# Substitutions in a nanobody against a freshwater metagenome protein

The target was an unannotated protein from a freshwater metagenome, or possibly one domain of it.

Target sequence: MLRDDADALDQLAETEFAAHEPLSLEIARLEKLPKAIRTRVLRLAIYAAGAPTGSLGADHITPIEAFITDWSGQGPSDLPGGVRVSRISGRLSLSR

Starting nanobody, numbered sequentially like the target: QVQLQESGGGLVQPGGSLRLSCAASGSTFIPAVMGWYRQDPGKGRELVALINAAGIISYAGSVKGRFTISRDNAKNTVYLEMSSLKPEDTAVYYCNAILLTDGGDALSFWGQGTQVTVSS

Predicted structure:
Amino acid sequence: MLRDDADALDQLAETEFAAHEPLSLEIARLEKLPKAIRTRVLRLAIYAAGAPTGSLGADHITPIEAFITDWSGQGPSDLPGGVRVSRISGRLSLSR
Amino acid sequence: QVQLQESGGGLVQPGGSLRLSCAASGSTFIPAVMGWYRQDPGKGRELVALINAAGIISYAGSVKGRFTISRDNAKNTVYLEMSSLKPEDTAVYYCNAILLTDGGDALSFWGQGTQVTVSS
């Protein structure tokens, strides 16, 4: 991955994240995003909710993606640092 | 390396006001999120307020209407205006900043904390 491409994806993700409440993300907006942008937005939100630095791997992000792209009424997902993510009323809700 | 410097804590009477500041240094990028957490002894760190780069805010219910968060993106600084302070607001207040890193990761940075004590 070229550095200029990574910088562009980071900037697009920050711009998208800025359009949301930090701990309550609109599913309809997230659903339309390219995966590279969506995963960056999710990481930003999870760290904003209090997850420890460096604690998030792909196996943490995949269940959260499913709340958006493969929704079937799943229960909350528990993440490092006591962060809990759920989908409620069309929003991805993050709490501790 | 990103460093966070808090200031503005102290001792104040109930009903009083304080303004906390936290400046982020060591990065050429504006933090995606800045915010404040607080911690009492024997409790976990509690979210107080968050503000993203566009100025969209989230408050804990216990401080809504009494605390105001703001940020100055040019200075990479976040502020917490605390008014109508109560003894239950007594805590160490920690500044937090979230930055994107190369390759799409994000990192969370924390200050060392500043003590706020509300007592008569």
């Amino acid at each position: 991955m070229l550095r200029d491409d990574a910088d562009a994806l980071d900037q697009l993700a920050e711009t998208e994240f800025a359009a949301h409440e930090p701990l309550s993300l609109e599913i309809a907006r997230l659903e339309k995003l390219p995966k590279a942008i969506r995963t960056r937005v999710l990481r930003l939100a999870i760290y904003a909710a209090g997850a420890p630095t460096g604690s998030l791997g792909a196996d943490h992000i995949t269940p959260i993606e499913a709340f958006i792209t493969d929704w079937s009424g799943q229960g909350p997902s528990d993440l490092p640092g006591g962060v809990r993510v759920s989908r409620i009323s069309g929003r991805l809700s993050l709490s501790r | 390396q990103v460093q966070l410097q808090e200031s503005g804590g102290g001792l104040v009477q109930p009903g009083g006001s304080l303004r906390l500041s936290c400046a982020a240094s060591g990065s050429t990028f504006i933090p995606a999120v800045m915010g404040w957490y607080r911690q009492d002894p024997g409790k976990g760190r509690e979210l107080v307020a968050l503000i993203n780069a566009a100025g969209i805010i989230s408050y804990a219910g216990s401080v809504k209407g009494r605390f105001t968060i703001s940020r100055d993106n040019a200075k990479n600084t976040v502020y917490l205006e605390m008014s109508s302070l109560k003894p239950e607001d007594t805590a160490v207040y920690y500044c937090n900043a979230i930055l994107l890193t190369d390759g799409g990761d994000a990192l969370s940075f924390w200050g060392q904390g500043t003590q706020v004590t509300v007592s008569s």

Every structure and binding outcome described here was computed, not measured.

## L100I and T101D

In the nanobody's CDR3, Leu100 packed against target Asp10 and Leu44, while Thr101 grazed Asp10. In silico, L100I with T101D lowered affinity relative to the starting design, the first template. The mutant could not be placed reliably. Isoleucine's branching near the backbone, or a new acid near Asp10, may have been responsible.

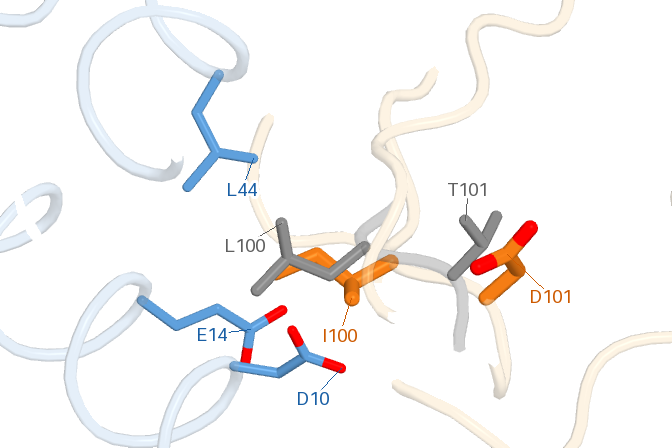
L100I and T101D near target Asp10, Glu14 and Leu44, with old side chains gray, new ones orange and target residues blue. In every panel, a dashed line is a polar contact in that particular model; only those that persist from model to model count as bonds in the text.

## F29I and L100I

L100I was next paired with F29I in CDR1, where Phe29 had no consistent target contact. Following these substitutions, predicted binding was reduced, and no dependable pose emerged. The shared L100I suggested that side-chain shape mattered there, although it was never tested alone.

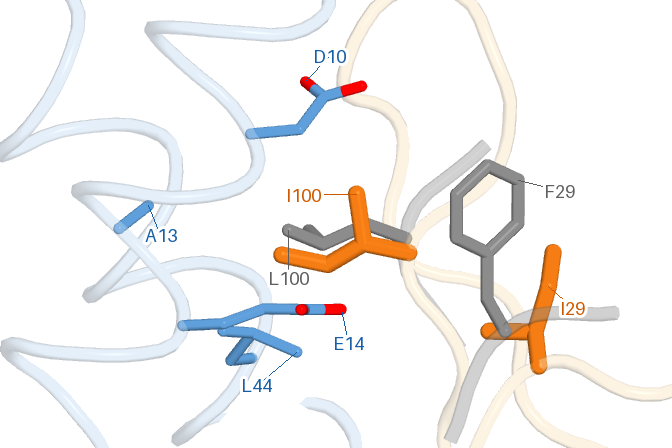
F29I and L100I with target Asp10, Glu14 and Leu44.

## L50K and I57L

In CDR2, Leu50 rested on target Leu23 and Ala48, and Ile57 brushed Pro22. The L50K/I57L mutant seemed, in the model, to bind less strongly than the template. Its position was uncertain, but lysine's charge would plausibly suit that nonpolar patch poorly.

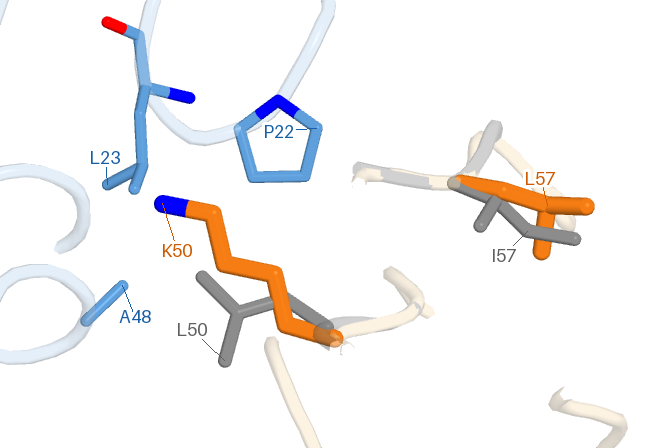
L50K and I57L, overlaid on the earlier pose, with target Pro22, Leu23 and Ala48.

## A32P and A53R

Ala32 in CDR1 packed against target Glu14 and Leu44; Ala53 in CDR2 made no lasting contact. Carrying A32P and A53R, the modelled complex appeared far more stable, and this mutant became the template. Pro32 kept both contacts, while Arg53 packed against Glu14 and formed a salt bridge with it. Charge pairing and a loop stiffened by proline could both have contributed.

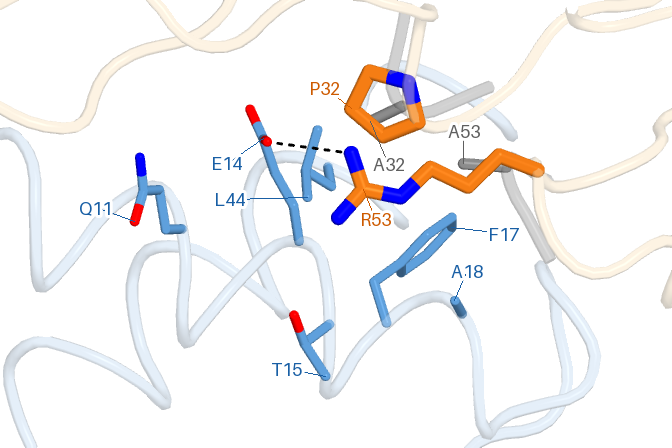
A32P and A53R with target Glu14 and Leu44.

## P32A and R53I

P32A restored alanine against target Glu14 and Leu44, and R53I replaced the arginine paired with Glu14. This mutant was predicted to bind much less tightly than the template. No reliable pose was found, consistent with a need for the proline, the positive charge or both.

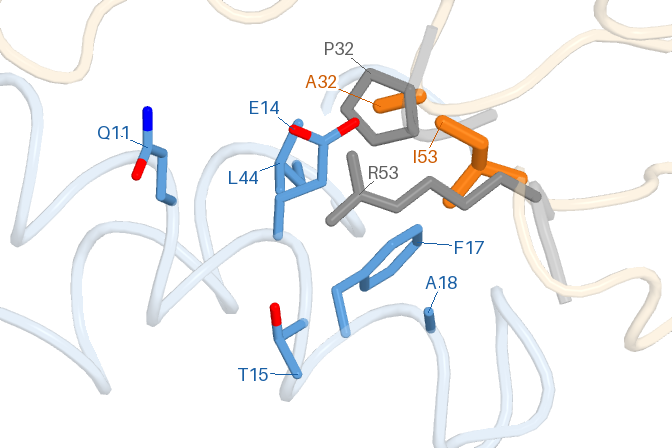
P32A and R53I with target Glu14 and Leu44.

## N52Q and L107I

Asn52 in CDR2 packed against target Phe17 and Ala18 and hydrogen-bonded to the backbone of Ala18 and His20. Leu107 in CDR3 lay against target Thr53. In silico, N52Q with L107I sharply lowered affinity. Ile107 kept its contact, but Gln52 lost the His20 bond, and nanobody Leu50 left Leu23 and Ala48. The longer amide probably fitted this stretch of backbone less well.

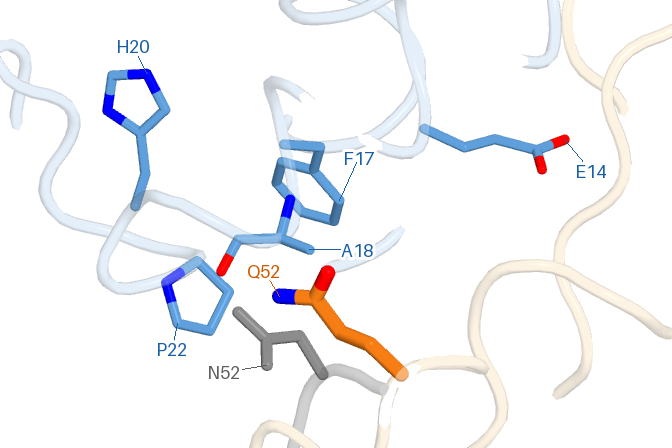
N52Q with target Phe17, Ala18 and His20.

## P32A and L100I

Nanobody Pro32 and Leu100 both packed against target Glu14 and Leu44, with Leu100 also reaching Asp10. Following P32A and L100I, predicted binding was greatly reduced. The mutant had no trustworthy pose despite retaining Arg53, so arginine apparently could not compensate for altering both neighbors.

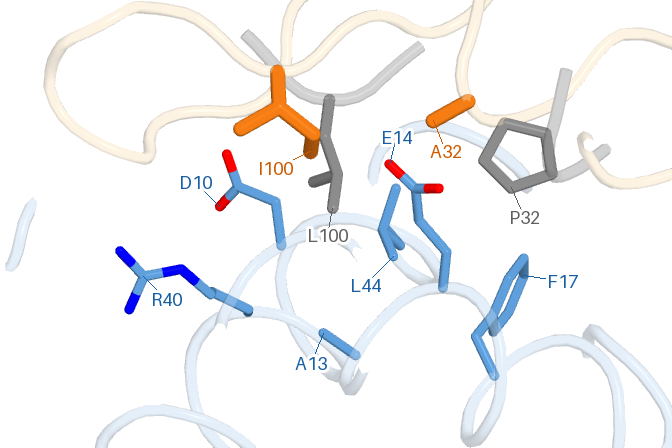
P32A and L100I with target Asp10, Glu14 and Leu44.

## I57A and D102N

Ile57 only grazed target Pro22, and Asp102 in CDR3 had no steady partner in this template. The I57A/D102N mutant seemed, by prediction, to bind far more strongly and became the template. Asn102 hydrogen-bonded to target Arg3. Nanobody Leu47 and Ser58 gained contacts with Leu23, and the Leu100 backbone bonded to Glu14, although Asp105 lost its salt bridge to target Arg43. A smaller residue 57 may have let CDR2 settle, while neutralizing residue 102 may have eased repulsion from target Asp7 and Asp10.

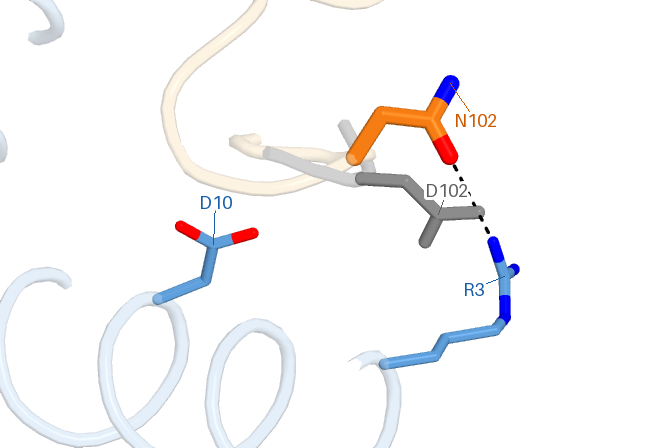
D102N with target Arg3 and Asp10.

## P32A and R53I on the updated template

Pro32 still packed against target Glu14 and Leu44, and Arg53 still paired with Glu14. Carrying P32A and R53I, the modelled complex appeared much less stable. Ala32 and Ile53 made only glancing contacts, and the Leu100 backbone bond to Glu14 disappeared. The improved template evidently still depended on its hold around Glu14.

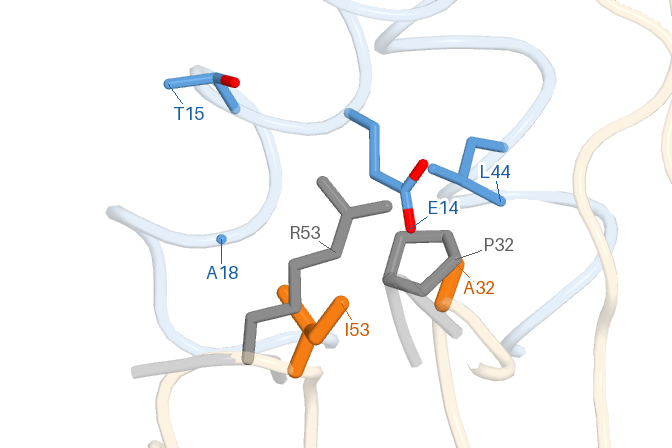
P32A and R53I with target Glu14, Ala18 and Leu44.

## I56V and G103R

Ile56 in CDR2 packed against target Glu21, and the backbone of Gly103 in CDR3 hydrogen-bonded to Asp10. The I56V/G103R mutant was expected to bind far less tightly. Val56 retained its contact, but Arg103 lost the Asp10 bond and merely brushed target Arg40. Nanobody Leu47 and Ser58 also lost contacts with Leu23. Glycine may have allowed a backbone shape that arginine could not easily adopt.

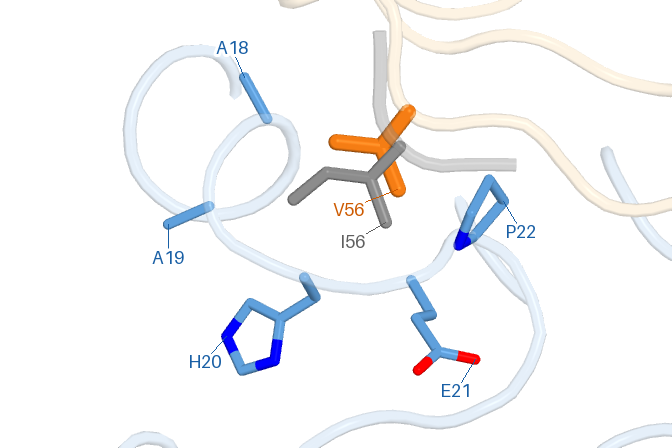
I56V with target Ala19, His20 and Glu21.

## R53E and I56L

Nanobody Arg53 formed the salt bridge to target Glu14, while Ile56 lay against Glu21. In silico, R53E with I56L lowered affinity substantially. Glu53 put a negative charge beside Glu14, Leu56 packed against His20 instead, and the Leu100 backbone bond was lost. Repulsion between the glutamates was the likeliest explanation.

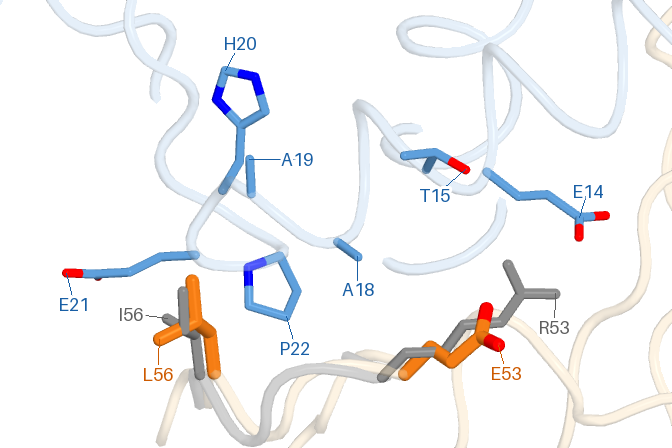
R53E and I56L with target Glu14, His20 and Glu21.

## G104E and D105G

In CDR3, the Gly104 backbone hydrogen-bonded to target Asp10, whereas Asp105 had no regular partner. Following G104E and D105G, predicted binding was enhanced, and the mutant became the template. Glu104 only skimmed target Arg43 and Tyr47, Gly105 made no steady contact, and nanobody Val33 gained packing against Leu44. Shifting the acid and glycine may have relaxed the loop, but the contacts offered no clear explanation.

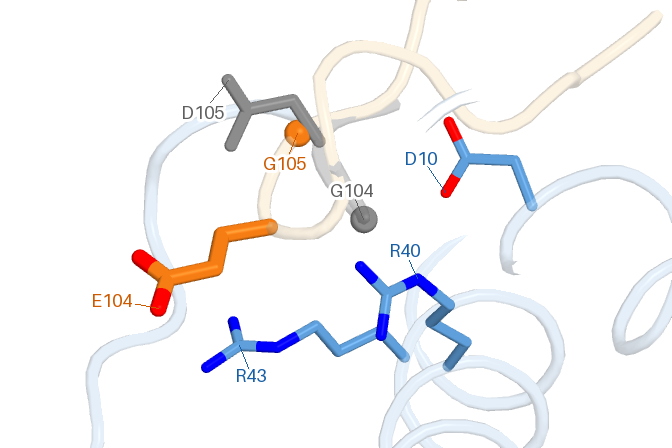
G104E and D105G with target Asp10, Arg40 and Arg43.

## R53T and A106R

Arg53 paired with target Glu14, and Ala106 in CDR3 packed against Tyr47. The R53T/A106R mutant seemed, in the model, to bind much less strongly. Arg106 still met Tyr47, but Thr53 only brushed Ala18, and nanobody Leu100 lost its Glu14 bond and Arg40 packing. Short, neutral threonine presumably could not replace the salt bridge, though added bulk at 106 may also have hurt.

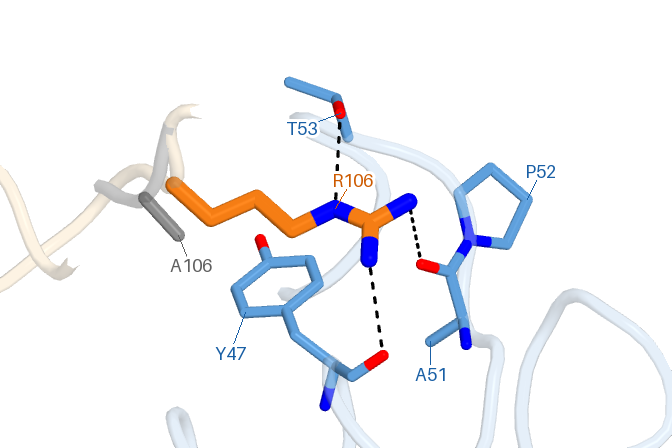
A106R with target Tyr47 and Thr53.

## E104G and A106W

Nanobody Glu104 lightly touched target Arg43 and Tyr47, and Ala106 sat against Tyr47. Carrying E104G and A106W, the modelled complex appeared less stable. Trp106 spread across target Asp10, Ala13, Glu14, Arg40, Leu44 and Tyr47 and hydrogen-bonded to Glu14. However, nanobody Val33 lost Leu44, and Leu100 lost its Glu14 bond and Arg40 packing. The large ring apparently competed for surface that was already well used.

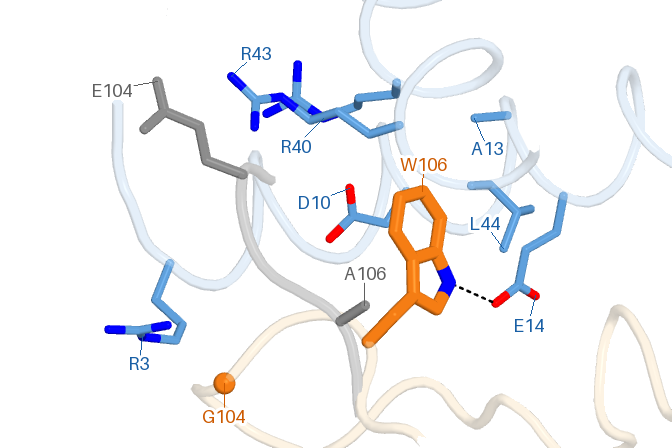
E104G and A106W with target Asp10, Glu14, Arg40 and Leu44.

## R53Y and L107M

Nanobody Arg53 supplied the charge pair with target Glu14, while Leu107 now only grazed target Thr53. The R53Y/L107M mutant was predicted to bind less tightly. Met107 remained peripheral; Tyr53 packed against Glu14 and Ala18 and hydrogen-bonded to Thr15. These contacts may have partly offset the missing salt bridge, since the decline was smaller than in mutants bearing isoleucine, threonine or glutamate there.

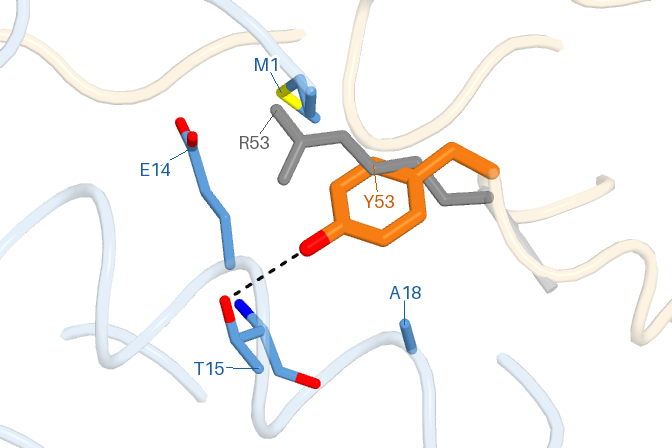
R53Y with target Glu14, Thr15 and Ala18.

## P32W and L100H

Nanobody Pro32 and Leu100 shared target Glu14 and Leu44, with Leu100 also covering Asp10 and Arg40. In silico, P32W with L100H markedly lowered affinity. Trp32 kept proline's contacts and added Asp10, but His100 retained only Asp10, and nanobody Ile98 lost Tyr47. Two aromatic rings probably crowded a site suited to compact aliphatic groups.

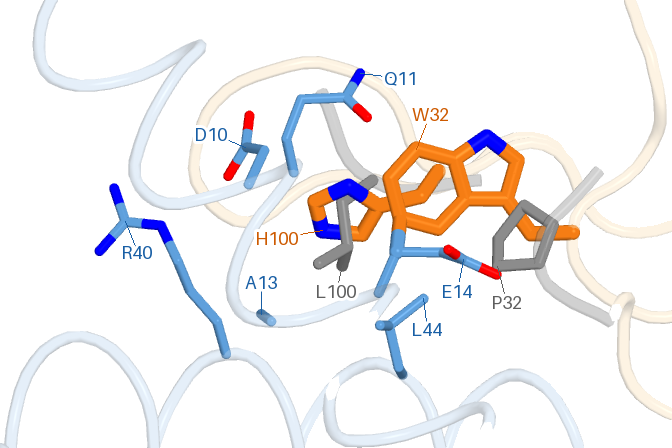
P32W and L100H with target Asp10, Glu14, Arg40 and Leu44.

## A57M and N102S

In this template, nanobody Ala57 and Asn102 made only glancing contact with target Pro22 and Asp10, respectively. Following A57M and N102S, predicted binding was reduced. Met57 brushed Glu21 and Pro22, and the Ser102 backbone gained a hydrogen bond to Asp10. These contacts did not account for the decline.

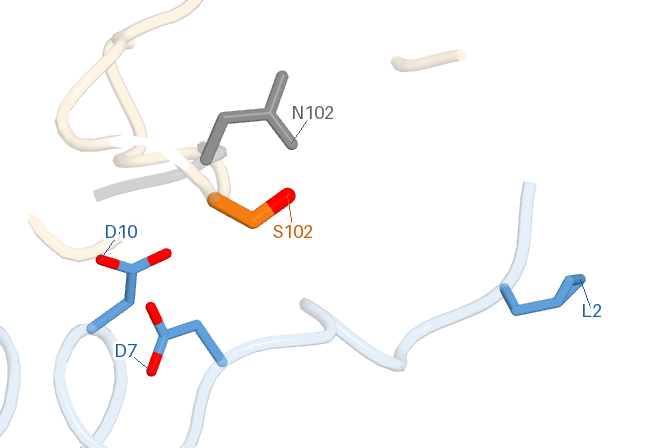
N102S with target Asp7 and Asp10.

## P32Q and A57S

Nanobody Pro32 packed against target Glu14 and Leu44, and Ala57 grazed Pro22. The P32Q/A57S mutant seemed, by prediction, to bind far less strongly. The nanobody shifted: Gln32 kept only Glu14, Ser57 brushed Ala18, and Val33 and Leu50 lost target Ala48 and Leu23, respectively. Flexible, polar glutamine may have lacked proline's ability to hold CDR1 in place.

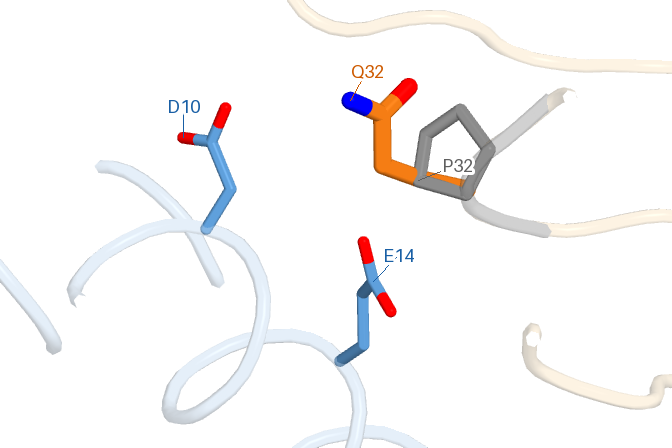
P32Q near target Asp10 and Glu14, with the old binder overlaid on the new pose.

## I51T and A57R

In CDR2, Ile51 and Ala57 each lay at the edge of target Pro22. Carrying I51T and A57R, the modelled complex appeared less stable. Thr51 made no steady contact, and Arg57 brushed Glu21 and Pro22 without forming a salt bridge. The interface revealed little about the cause; threonine may have weakened the nanobody's internal packing.

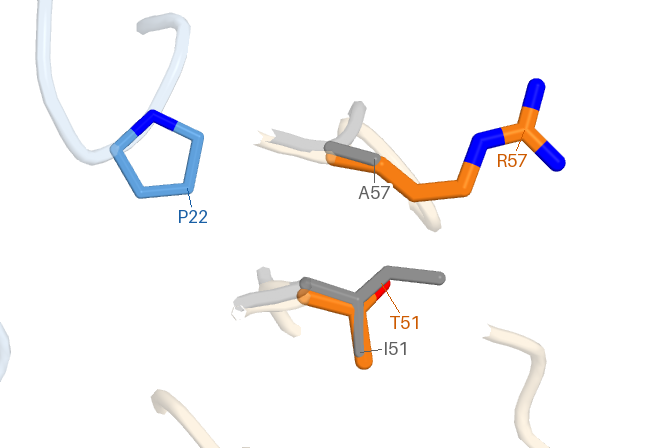
I51T and A57R with target Pro22.

## The resulting design

The best design carried A32P, A53R, I57A, D102N, G104E and D105G. It had a confidently modelled interface and was predicted to bind far better than the starting nanobody.

Final sequence: QVQLQESGGGLVQPGGSLRLSCAASGSTFIPPVMGWYRQDPGKGRELVALINRAGIASYAGSVKGRFTISRDNAKNTVYLEMSSLKPEDTAVYYCNAILLTNGEGALSFWGQGTQVTVSS

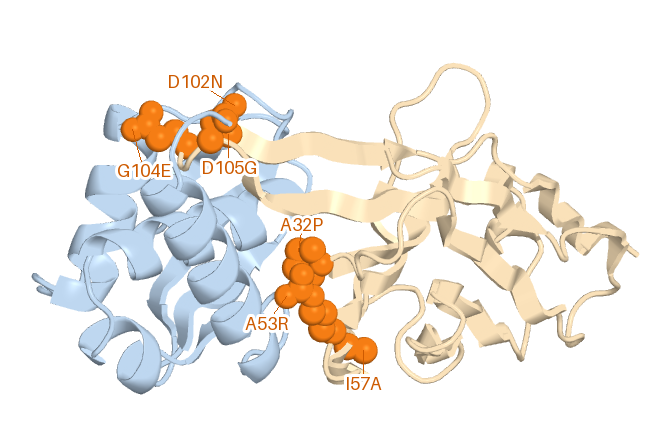
The final complex, with the target pale blue, the nanobody pale orange and substituted side chains as orange spheres.

## What the target favored

Because substitutions came in pairs, individual preferences remained inferences. Around target Glu14 and Leu44, the predictions favored a rigid proline at nanobody position 32, a positively charged arginine at 53 and leucine at 100. Nonpolar Val33, Leu47, Leu50 and Ile98 covered target Phe17, Leu23, Leu44, Tyr47 and Ala48 between them. The short amide of Asn52 suited the target backbone from Phe17 to His20, with Ile56 packing against Glu21.

The predictions also favored alanine at nanobody positions 57 and 106, neutral asparagine at 102, and glycine at 103 and 105 flanking Glu104. They argued against an acid facing target Glu14, a charge at nanobody position 50, isoleucine at 100, and aromatic bulk at 32, 100 or 106, where new contacts tended to come at the expense of established ones.